The surface of the HIT family protein covered by this binder combined a hydrophobic patch, formed by a short helix and neighboring strands and loops, with a polar stretch rich in hydrogen-bonding groups. The binder was a 64-residue miniprotein with two helices joined by a loop.

Target sequence: MNHTADNCIFCKIIDGQILCSKVYEDEHVLAFLDISQVTKGHTLVIPKVHKQDIFALTPEIASHIFSVVPKIANAIKAEFNPVGFNLLNNNGEKAGQTVFHFHLHLIPRYGENDGFGAVWKSHQNEYTMENLQNIASTIANSVK

Starting binder sequence: GDDDEREAEVRSYRRQGERRLRRAERILRELAESGDDDSVARMRAQELRSSGLIMLLFVEIFSQ

Backbone model:
């Protein structure tokens, strides 16, 4: 499926066709509350330029996003005093992405039963140090 | 023209929004019944529900 700005609900929010609970906005970035509120203060930060996912992001757009993220996170911390904080970005349907406009979740944490959970299975025992060194070299050689 | 394009867009968002809500409910029901601790499926279901609701807000705004 081809995901473009024309049928993107986040683009509709950016241009004002769909209302949002705005947290922050500048020339390059819009942040607004996720209506799910997985935890109180759950916020989305998105670029105003339509980019589908992390693989489409440019260094300039990434810089705009992360120059703002700490300001927003500190505001949430000051107002709600969370005990922790998660940043989450899902890329691809199999990783849980269903809106194909890059978005970073800011999820304040309030304890074990606050509404957010991630389950990870360790496969540490399946890898020797040599395996890890080879994996790392393969990735490093492909970083441009 | 523009009214026809908007009407088609509204119908498309209504279909997509309703589908997303149904899919989210199905995933959450299956997770509850199985007892699976599948955090990726749960995250996907929550985003489907949120985006589906947003699509239906668009429908309410522009179906008048």
């Amino acid at each position: 499926m081809n995901h473009t700005a024309d049928n993107c609900i986040f683009c509709k929010i950016i241009d004002g066709q769909i209302l949002c609970s705005k947290v922050y906005e500048d020339e390059h970035v819009l942040a607004f509350l996720d209506i799910s509120q997985v935890t109180k203060g759950h916020t989305l930060v998105i670029p105003k330029v339509h980019k589908q996912d992390i693989f489409a992001l440019t260094p300039e757009i990434a810089s705009h996003i992360f120059s703002v993220v700490p300001k927003i996170a500190n505001a949430i911390k000051a107002e709600f005093n969370p005990v922790g904080f998660n940043l989450l970005n899902n890329n691809g349907e199999k990783a849980g992405q269903t809106v194909f406009h890059f978005h970073l979740h800011l999820i304040p944490r309030y304890g074990e039963n606050d509404g957010f959970g991630a389950v990870w299975k360790s496969h540490q025992n399946e890898y020797t140090m040599e395996n890890l060194q080879n994996i790392a070299s393969t990735i490093a050689n492909s970083v441009k | 023209g523009d009214d026809d394009e908007r009407e088609a867009e509204v119908r498309s968002y209504r279909r997509q929004g309703e589908r997303r809500l149904r899919r989210a409910e199905r995933i959450l029901r299956e997770l509850a019944e199985s007892g699976d601790d599948d955090s990726v499926a749960r995250m996907r279901a929550q985003e489907l529900r949120s985006s589906g609701l947003i699509m239906l807000l668009f429908v309410e705004i522009f179906s008048q």

All structures and outcomes here were computed, with each effect inferred by comparing predicted interfaces, and none was measured.

At the start, the binder's second helix supplied most contacts, running from target Val119 past Thr98 and Asp34 to Ile9 and Ile18. The first helix reached target Asn7, Ile9, Lys12, Gln17 and Thr98. Each mutant was built on and compared with the template, meaning the best design up to that point.

Carrying Glu9Tyr + Gln46Arg + Leu48Met + Ile61Val, the binder was predicted to be far weaker than the template. Binder Glu9 had formed a salt bridge with target Lys12, which a neutral tyrosine cannot do. In the second helix, Leu48 had rested on target Thr98, while Gln46 and Ile61 only grazed target Ser36 and Gln17. The mutant could not be placed reliably, so the cause remained open.

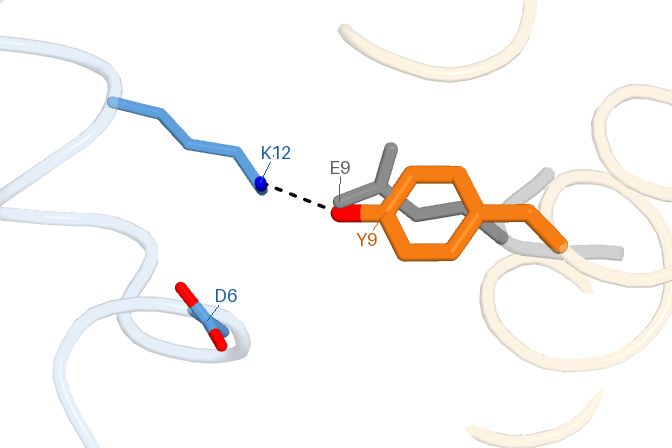
Glu9Tyr near target Asp6 and Lys12, with the old side chain gray, the new one orange and target residues blue. The close-ups each come from a single predicted structure, whose polar contacts are dashed; the text follows the consensus of the predictions, so the two can differ.

With Asp37Asn + Met43Leu engineered in, the target was expected to find the binder a looser partner. Leu43 lay against target Leu88 as methionine had, but Asn37, in the binder's loop, retained little of the aspartate's contact with target Val119. Binder Glu47 also slipped off target Val99. Thinner packing may explain the loss, though neither change was tested alone.

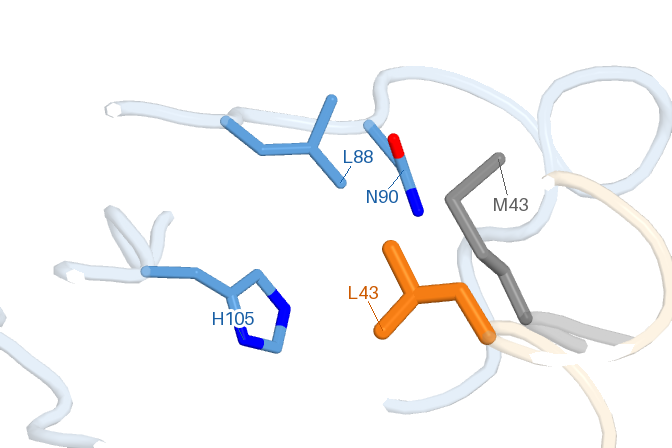
Met43Leu near target Leu88, Asn90 and His105.

There was reason to expect that Ile61Arg made binding stronger. Near the end of the second helix, isoleucine had scarcely reached target Gln17. Arginine formed hydrogen bonds to the backbone of target Gly16 and Gln17. Its length and hydrogen-bond donors probably suited the exposed carbonyls of this loop, to which a hydrocarbon offers nothing. This mutant became the template.

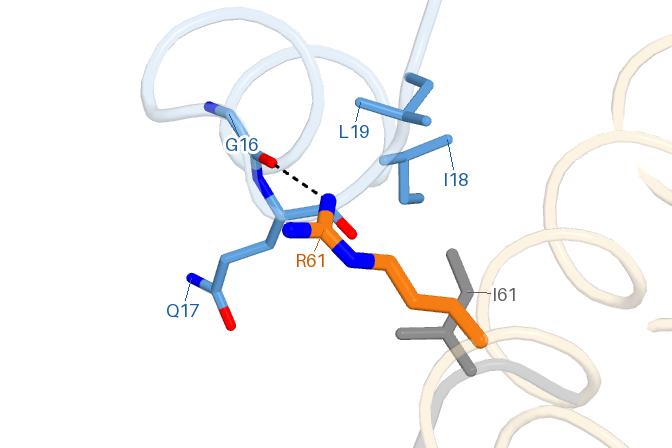
Ile61Arg beside target Gly16, Gln17, Ile18 and Leu19.

The binder bearing Glu47Asp + Phe58Leu fell far below the template in the prediction. Binder Glu47 had hydrogen-bonded to the backbone of target Thr98 and Val99 and to the side chains of Thr98 and His103. Binder Phe58 had lain against target Lys12 and Ile18. Both replacements were smaller, but without a dependable model of the complex their effects could not be separated.

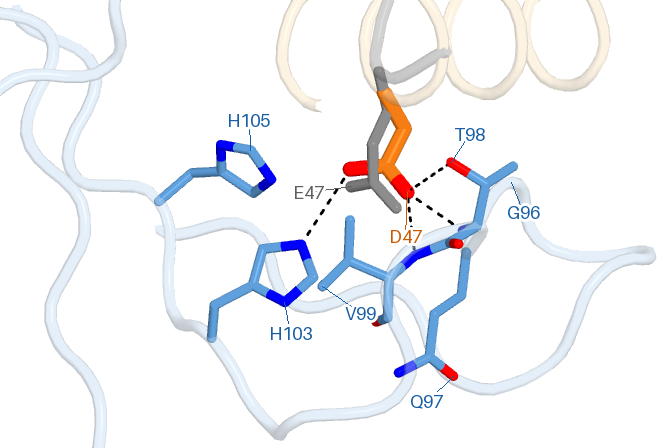
Glu47Asp beside target Gly96 to Val99, His103 and His105.

The Met43Asn + Glu47Asp + Arg49Glu + Ile54Tyr variant was predicted to bind better. Binder Asn43 exchanged methionine's packing on target Leu88 for hydrogen bonds to Asn90 and the Ala95 backbone. Asp47 kept the glutamate's hydrogen bonds despite its shorter reach, while Glu49 merely brushed target Ser36. Tyr54 gave up target Ile9, kept Ile13 and Ile18, added Phe32 and Ile35, and bonded to the Leu33 backbone, as suits a large ring with a polar tip.

Binder Arg20 and Gln46 also gained hydrogen bonds to target Thr98 and Asp34, respectively, although Ser39 lost some contact. No single change could claim the credit, and all four entered the template. Asp47 was evidently acceptable in this setting, which cast suspicion on Phe58Leu in the previous mutant.

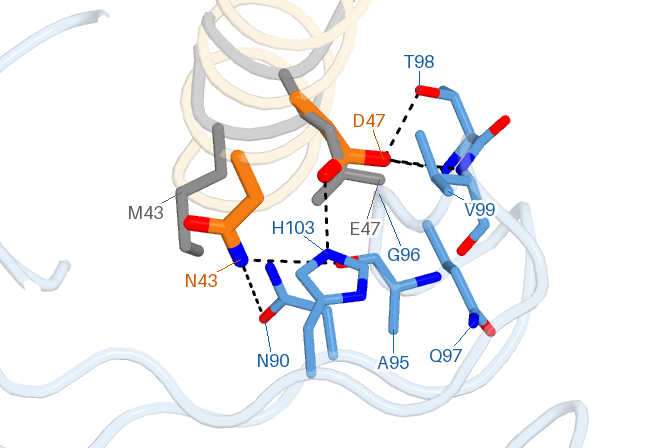
Glu47Asp and Met43Asn near target Asn90, Ala95 to Val99 and His103.

Carrying Arg20Gln + Asp37Glu + Ser39Gln + Gln46Asp, the binder was modelled as much weaker. Binder Arg20 had reached from the first helix to bond with target Thr98, and the shorter glutamine made no lasting contact. Gln46 had bonded to target Asp34 and Ser36, whereas Asp46 kept the Ser36 bond but put a negative charge beside Asp34. These effects probably outweighed Gln39's backbone bonds to target Gly117 and Val119. Glu37 still rested on Val119.

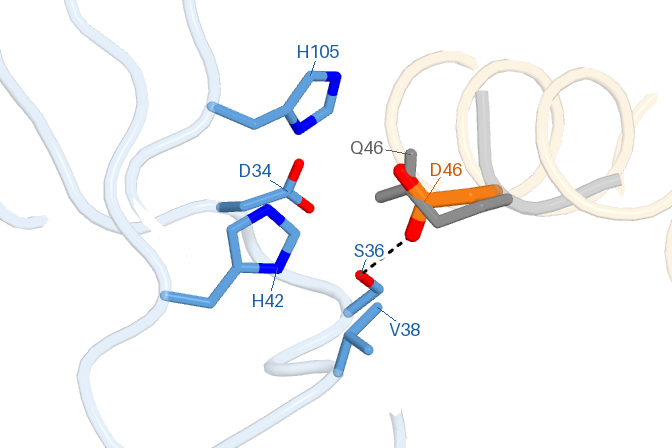
Gln46Asp near target Asp34, Ser36, Val38 and His42.

Once Tyr13Gln + Met55Trp was introduced, the predicted partnership with the target loosened. Binder Tyr13 had covered target Ile9 and Lys12, but glutamine hardly met Lys12. Trp55 extended methionine's contact with target Ile9 to Asn7 and Lys12, yet the binder lost its Glu9 salt bridge and Tyr54's contact with target Ile18. A ring on the second helix apparently did not make up for the one removed from the first.

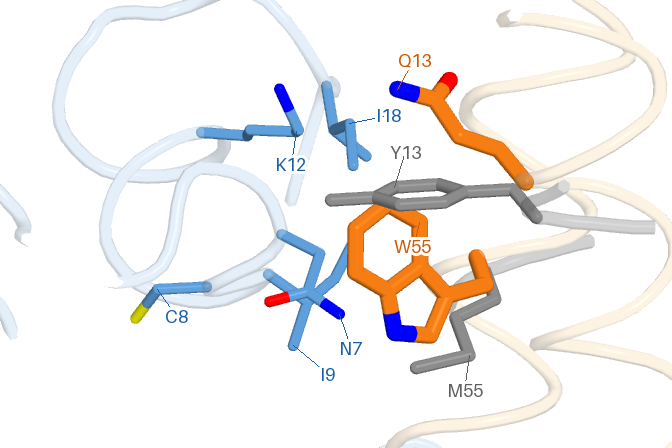
Met55Trp and Tyr13Gln near target Asn7, Ile9, Lys12 and Ile18.

There was reason to expect much weaker binding from Val40Ile + Arg44Pro + Glu49Lys + Leu53Met. Binder residue 40 shifted from target Ala95 to Val119, and Pro44 kept arginine's contact with target Gly96 but lost Thr98. Lys49 found no steady partner, while Met53 stayed on target Ile35. Proline lacks the backbone hydrogen a helix needs and may have distorted this region, since binder Asp47 now sat close to the like-charged target Asp34 and Arg20 lost a bond to Thr98.

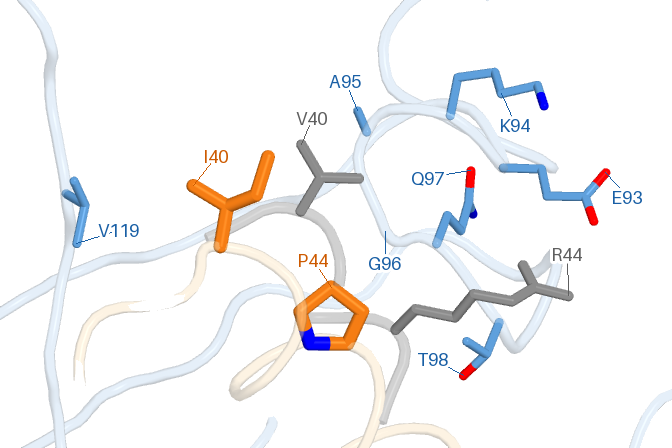
Arg44Pro and Val40Ile near target Glu93 to Thr98 and Val119.

The binder bearing Gln46His underperformed the template in the prediction. Histidine preserved the hydrogen bond to target Asp34 and the packing on Val38, and added contact with His42. It lost the bond to target Ser36, which binder Glu49 picked up. The contacts did not clearly explain the decline, though a flexible amide may bridge Asp34 and Ser36 more easily than a rigid ring.

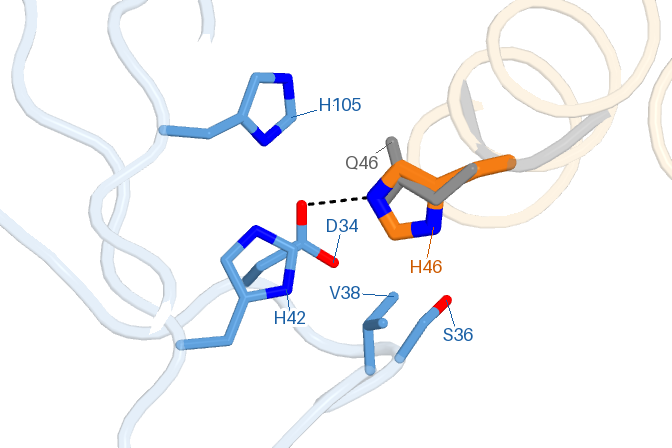
Gln46His near target Asp34, Ser36, Val38 and His42.

The Asp38Arg + Leu48Phe + Ser50Ala + Phe58Ser variant probably bound far worse, by the calculation. Binder Asp38, in the loop, had had no regular partner, and Leu48 had touched target Thr98. Alanine removed the hydroxyl with which Ser50 bonded to target Asp34, and Ser58 removed the ring covering target Lys12 and Ile18. No trustworthy complex emerged to show which mattered most.

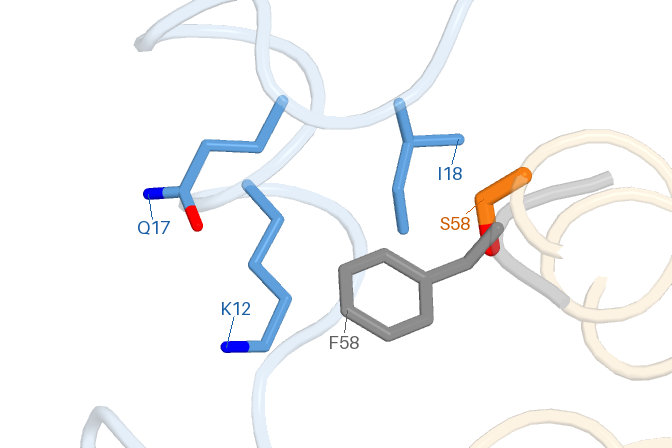
Phe58Ser near target Lys12, Gln17 and Ile18.

Carrying Asp47Phe + Phe58Leu, the binder was expected to be far weaker. A phenyl ring at binder position 47 could not accept the hydrogen bonds that aspartate received from target Thr98, Val99 and His103, and it brought bulk into a polar site. That was a plausible cause, but position 58 had also lost its ring, and the binding arrangement was too uncertain to interpret.

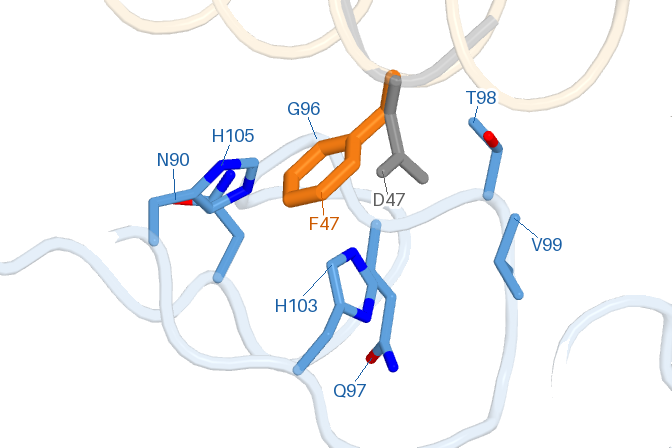
Asp47Phe laid onto the template's pose, near target Asn90, Thr98, Val99 and His103.

With Ser51Thr + Phe58Leu built in, the target was predicted to find a much looser partner. Binder Ser51 had only skimmed target Ile9, Thr98 and Val99, while threonine pressed against Phe10 and Val99. Leu58 touched target Lys12 and Ile18 just as phenylalanine had, so no missing contact explained the drop. Every mutant with Phe58Leu had fared badly, suggesting that the larger, flat ring mattered, although that change was never isolated.

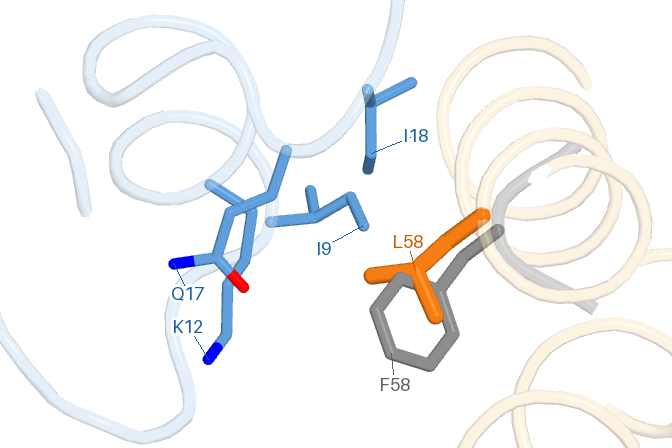
Phe58Leu near target Ile9, Lys12, Gln17 and Ile18.

There was reason to expect that Phe62Tyr made binding neither stronger nor weaker. Near the binder's C-terminus, phenylalanine had leaned on target Gln17, and tyrosine touched it only lightly. The added hydroxyl found no partner on the target, and this peripheral contact seemed to tolerate some loosening. The template kept Phe62.

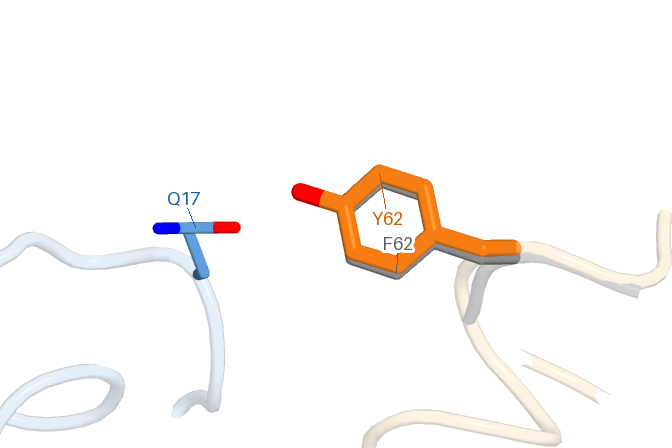
Phe62Tyr beside target Gln17.

The binder bearing Gln46Pro came out below the template in the calculation. Proline still touched target Val38 but could not bond to Asp34 or Ser36. Binder Asn43 lost its hold on target Asn90, Arg20 lost a bond to Thr98, and Asp47 sat close to the negative Asp34. Despite new contacts from binder Ser50 and Tyr54, proline within the helix appeared to unsettle the polar network.

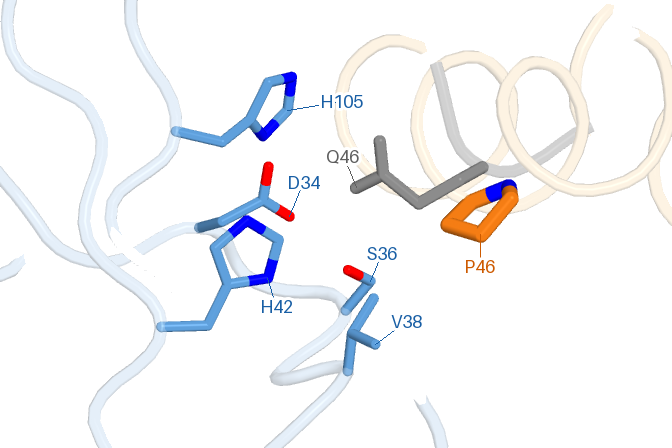
Gln46Pro near target Asp34, Ser36, Val38 and His42.

The Arg44Met + Ser50Met variant was modelled as binding better. Binder Met44 kept contact with target Gly96 and exchanged Thr98 for Glu93. Met50 surrendered serine's hydrogen bond to target Asp34 and instead packed against Phe10, Asp34, Ile35 and Leu44. A long, flexible, nonpolar side chain plausibly filled space that serine had left empty, though the two changes were not separated. Both passed into the template.

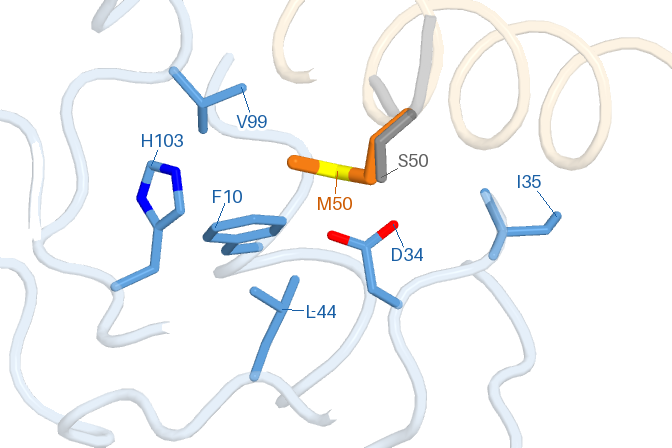
Ser50Met among target Phe10, Asp34, Ile35 and Leu44.

Carrying Tyr13Asn + Asp37Ser + Glu49Ser + Phe62Leu, the binder was predicted to be much weaker. Binder Tyr13 had covered target Ile9 and Lys12 and bonded to the Asn7 backbone, and asparagine did none of this. Ser49 and Leu62 lost touch with target Ser36 and Gln17, respectively, while Ser37 remained on Val119. Binder Arg6 also lost its bond to Gln17. Smaller side chains had probably left this end of the interface poorly covered.

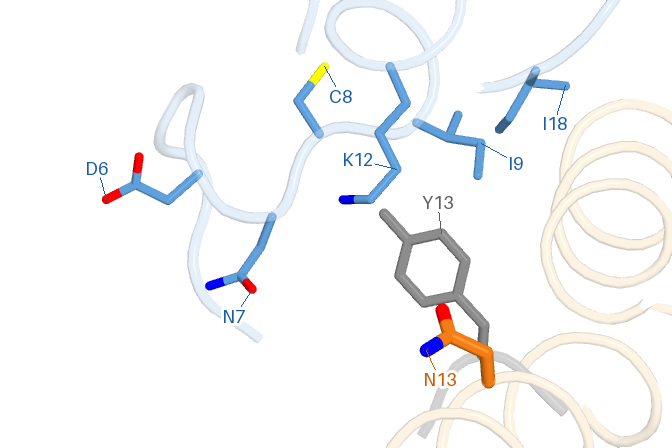
Tyr13Asn near target Asp6 to Ile9, Lys12 and Ile18.

With Asn43Leu + Ser51Gly + Tyr54Arg + Phe62His introduced, the target was expected to find the binder a far looser partner. Binder Leu43 could not reproduce asparagine's bonds to target Asn90 and Ala95. Arg54 kept much of tyrosine's packing and bonded to the backbone of target Leu19 and Leu33, but lost Ile35 and brought charge into a hydrophobic patch. Gly51 and His62 made only faint contacts, and glycine tends to destabilize helices. Any of these could have contributed.

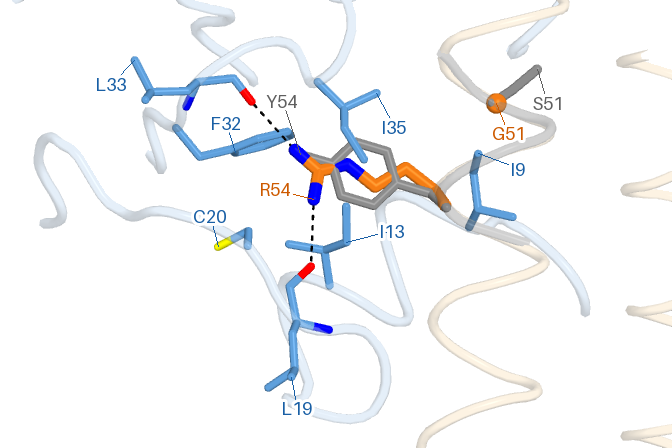
Tyr54Arg and Ser51Gly near target Ile9, Ile13, Leu19, Phe32, Leu33 and Ile35.

There was reason to expect that Glu9Tyr + Met55Ile made binding weaker. Binder Tyr9 replaced the salt bridge to target Lys12 with a hydrogen bond, while Ile55 rested on target Ile9 as methionine had. Binder Tyr13 lost target Asn7 and Ile9, and Arg6 lost Gln17. Although Phe58 and Arg61 gained some packing on the second helix, the first seemed less well seated.

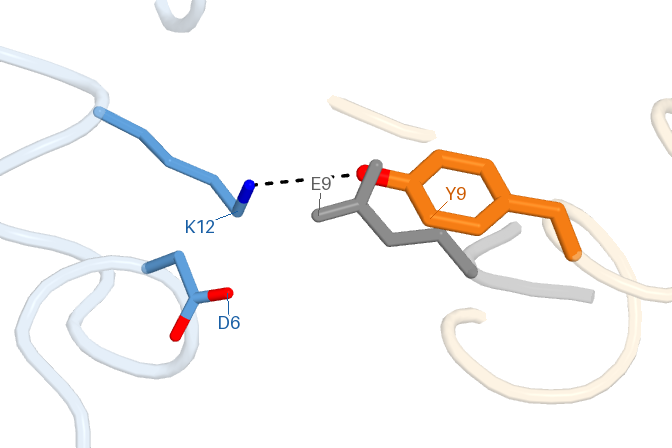
Glu9Tyr near target Asp6 and Lys12.

The best design overall was therefore the template carrying Met43Asn + Arg44Met + Glu47Asp + Arg49Glu + Ser50Met + Ile54Tyr + Ile61Arg. It was predicted to bind far better than the starting design, with a confidently modelled interface.

Final binder sequence: GDDDEREAEVRSYRRQGERRLRRAERILRELAESGDDDSVARNMAQDLEMSGLYMLLFVERFSQ

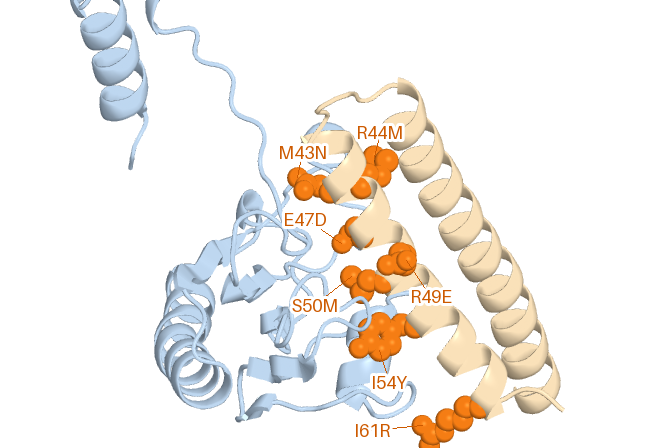
The whole final complex, with the target pale blue, the binder pale orange and side chains that differ from the start as orange spheres.

Taken together, the predictions favored a second helix matched to both characters of this surface. On the polar side, they favored a carboxylate at binder position 47 for target Thr98, Val99 and His103, asparagine at 43 for Asn90 and Ala95, and glutamine at 46 for Asp34 and Ser36. On the hydrophobic side, they favored methionine at 50 against target Phe10, Ile35 and Leu44, tyrosine at 54 against Ile13, Ile18 and Phe32, and phenylalanine at 58 over Lys12 and Ile18. Arginine at 61, reaching the backbone of target Gly16 and Gln17, was the only gain traced to a single change. On the first helix, the favored designs kept Glu9, Tyr13 and Arg20.

The predictions disfavored proline in the second helix, extra negative charge beside target Asp34, nonpolar replacements for binder Asn43 or Asp47, and smaller side chains at binder positions 13 and 58. Most of these preferences came from changes made in groups, so they were better supported as a pattern than residue by residue.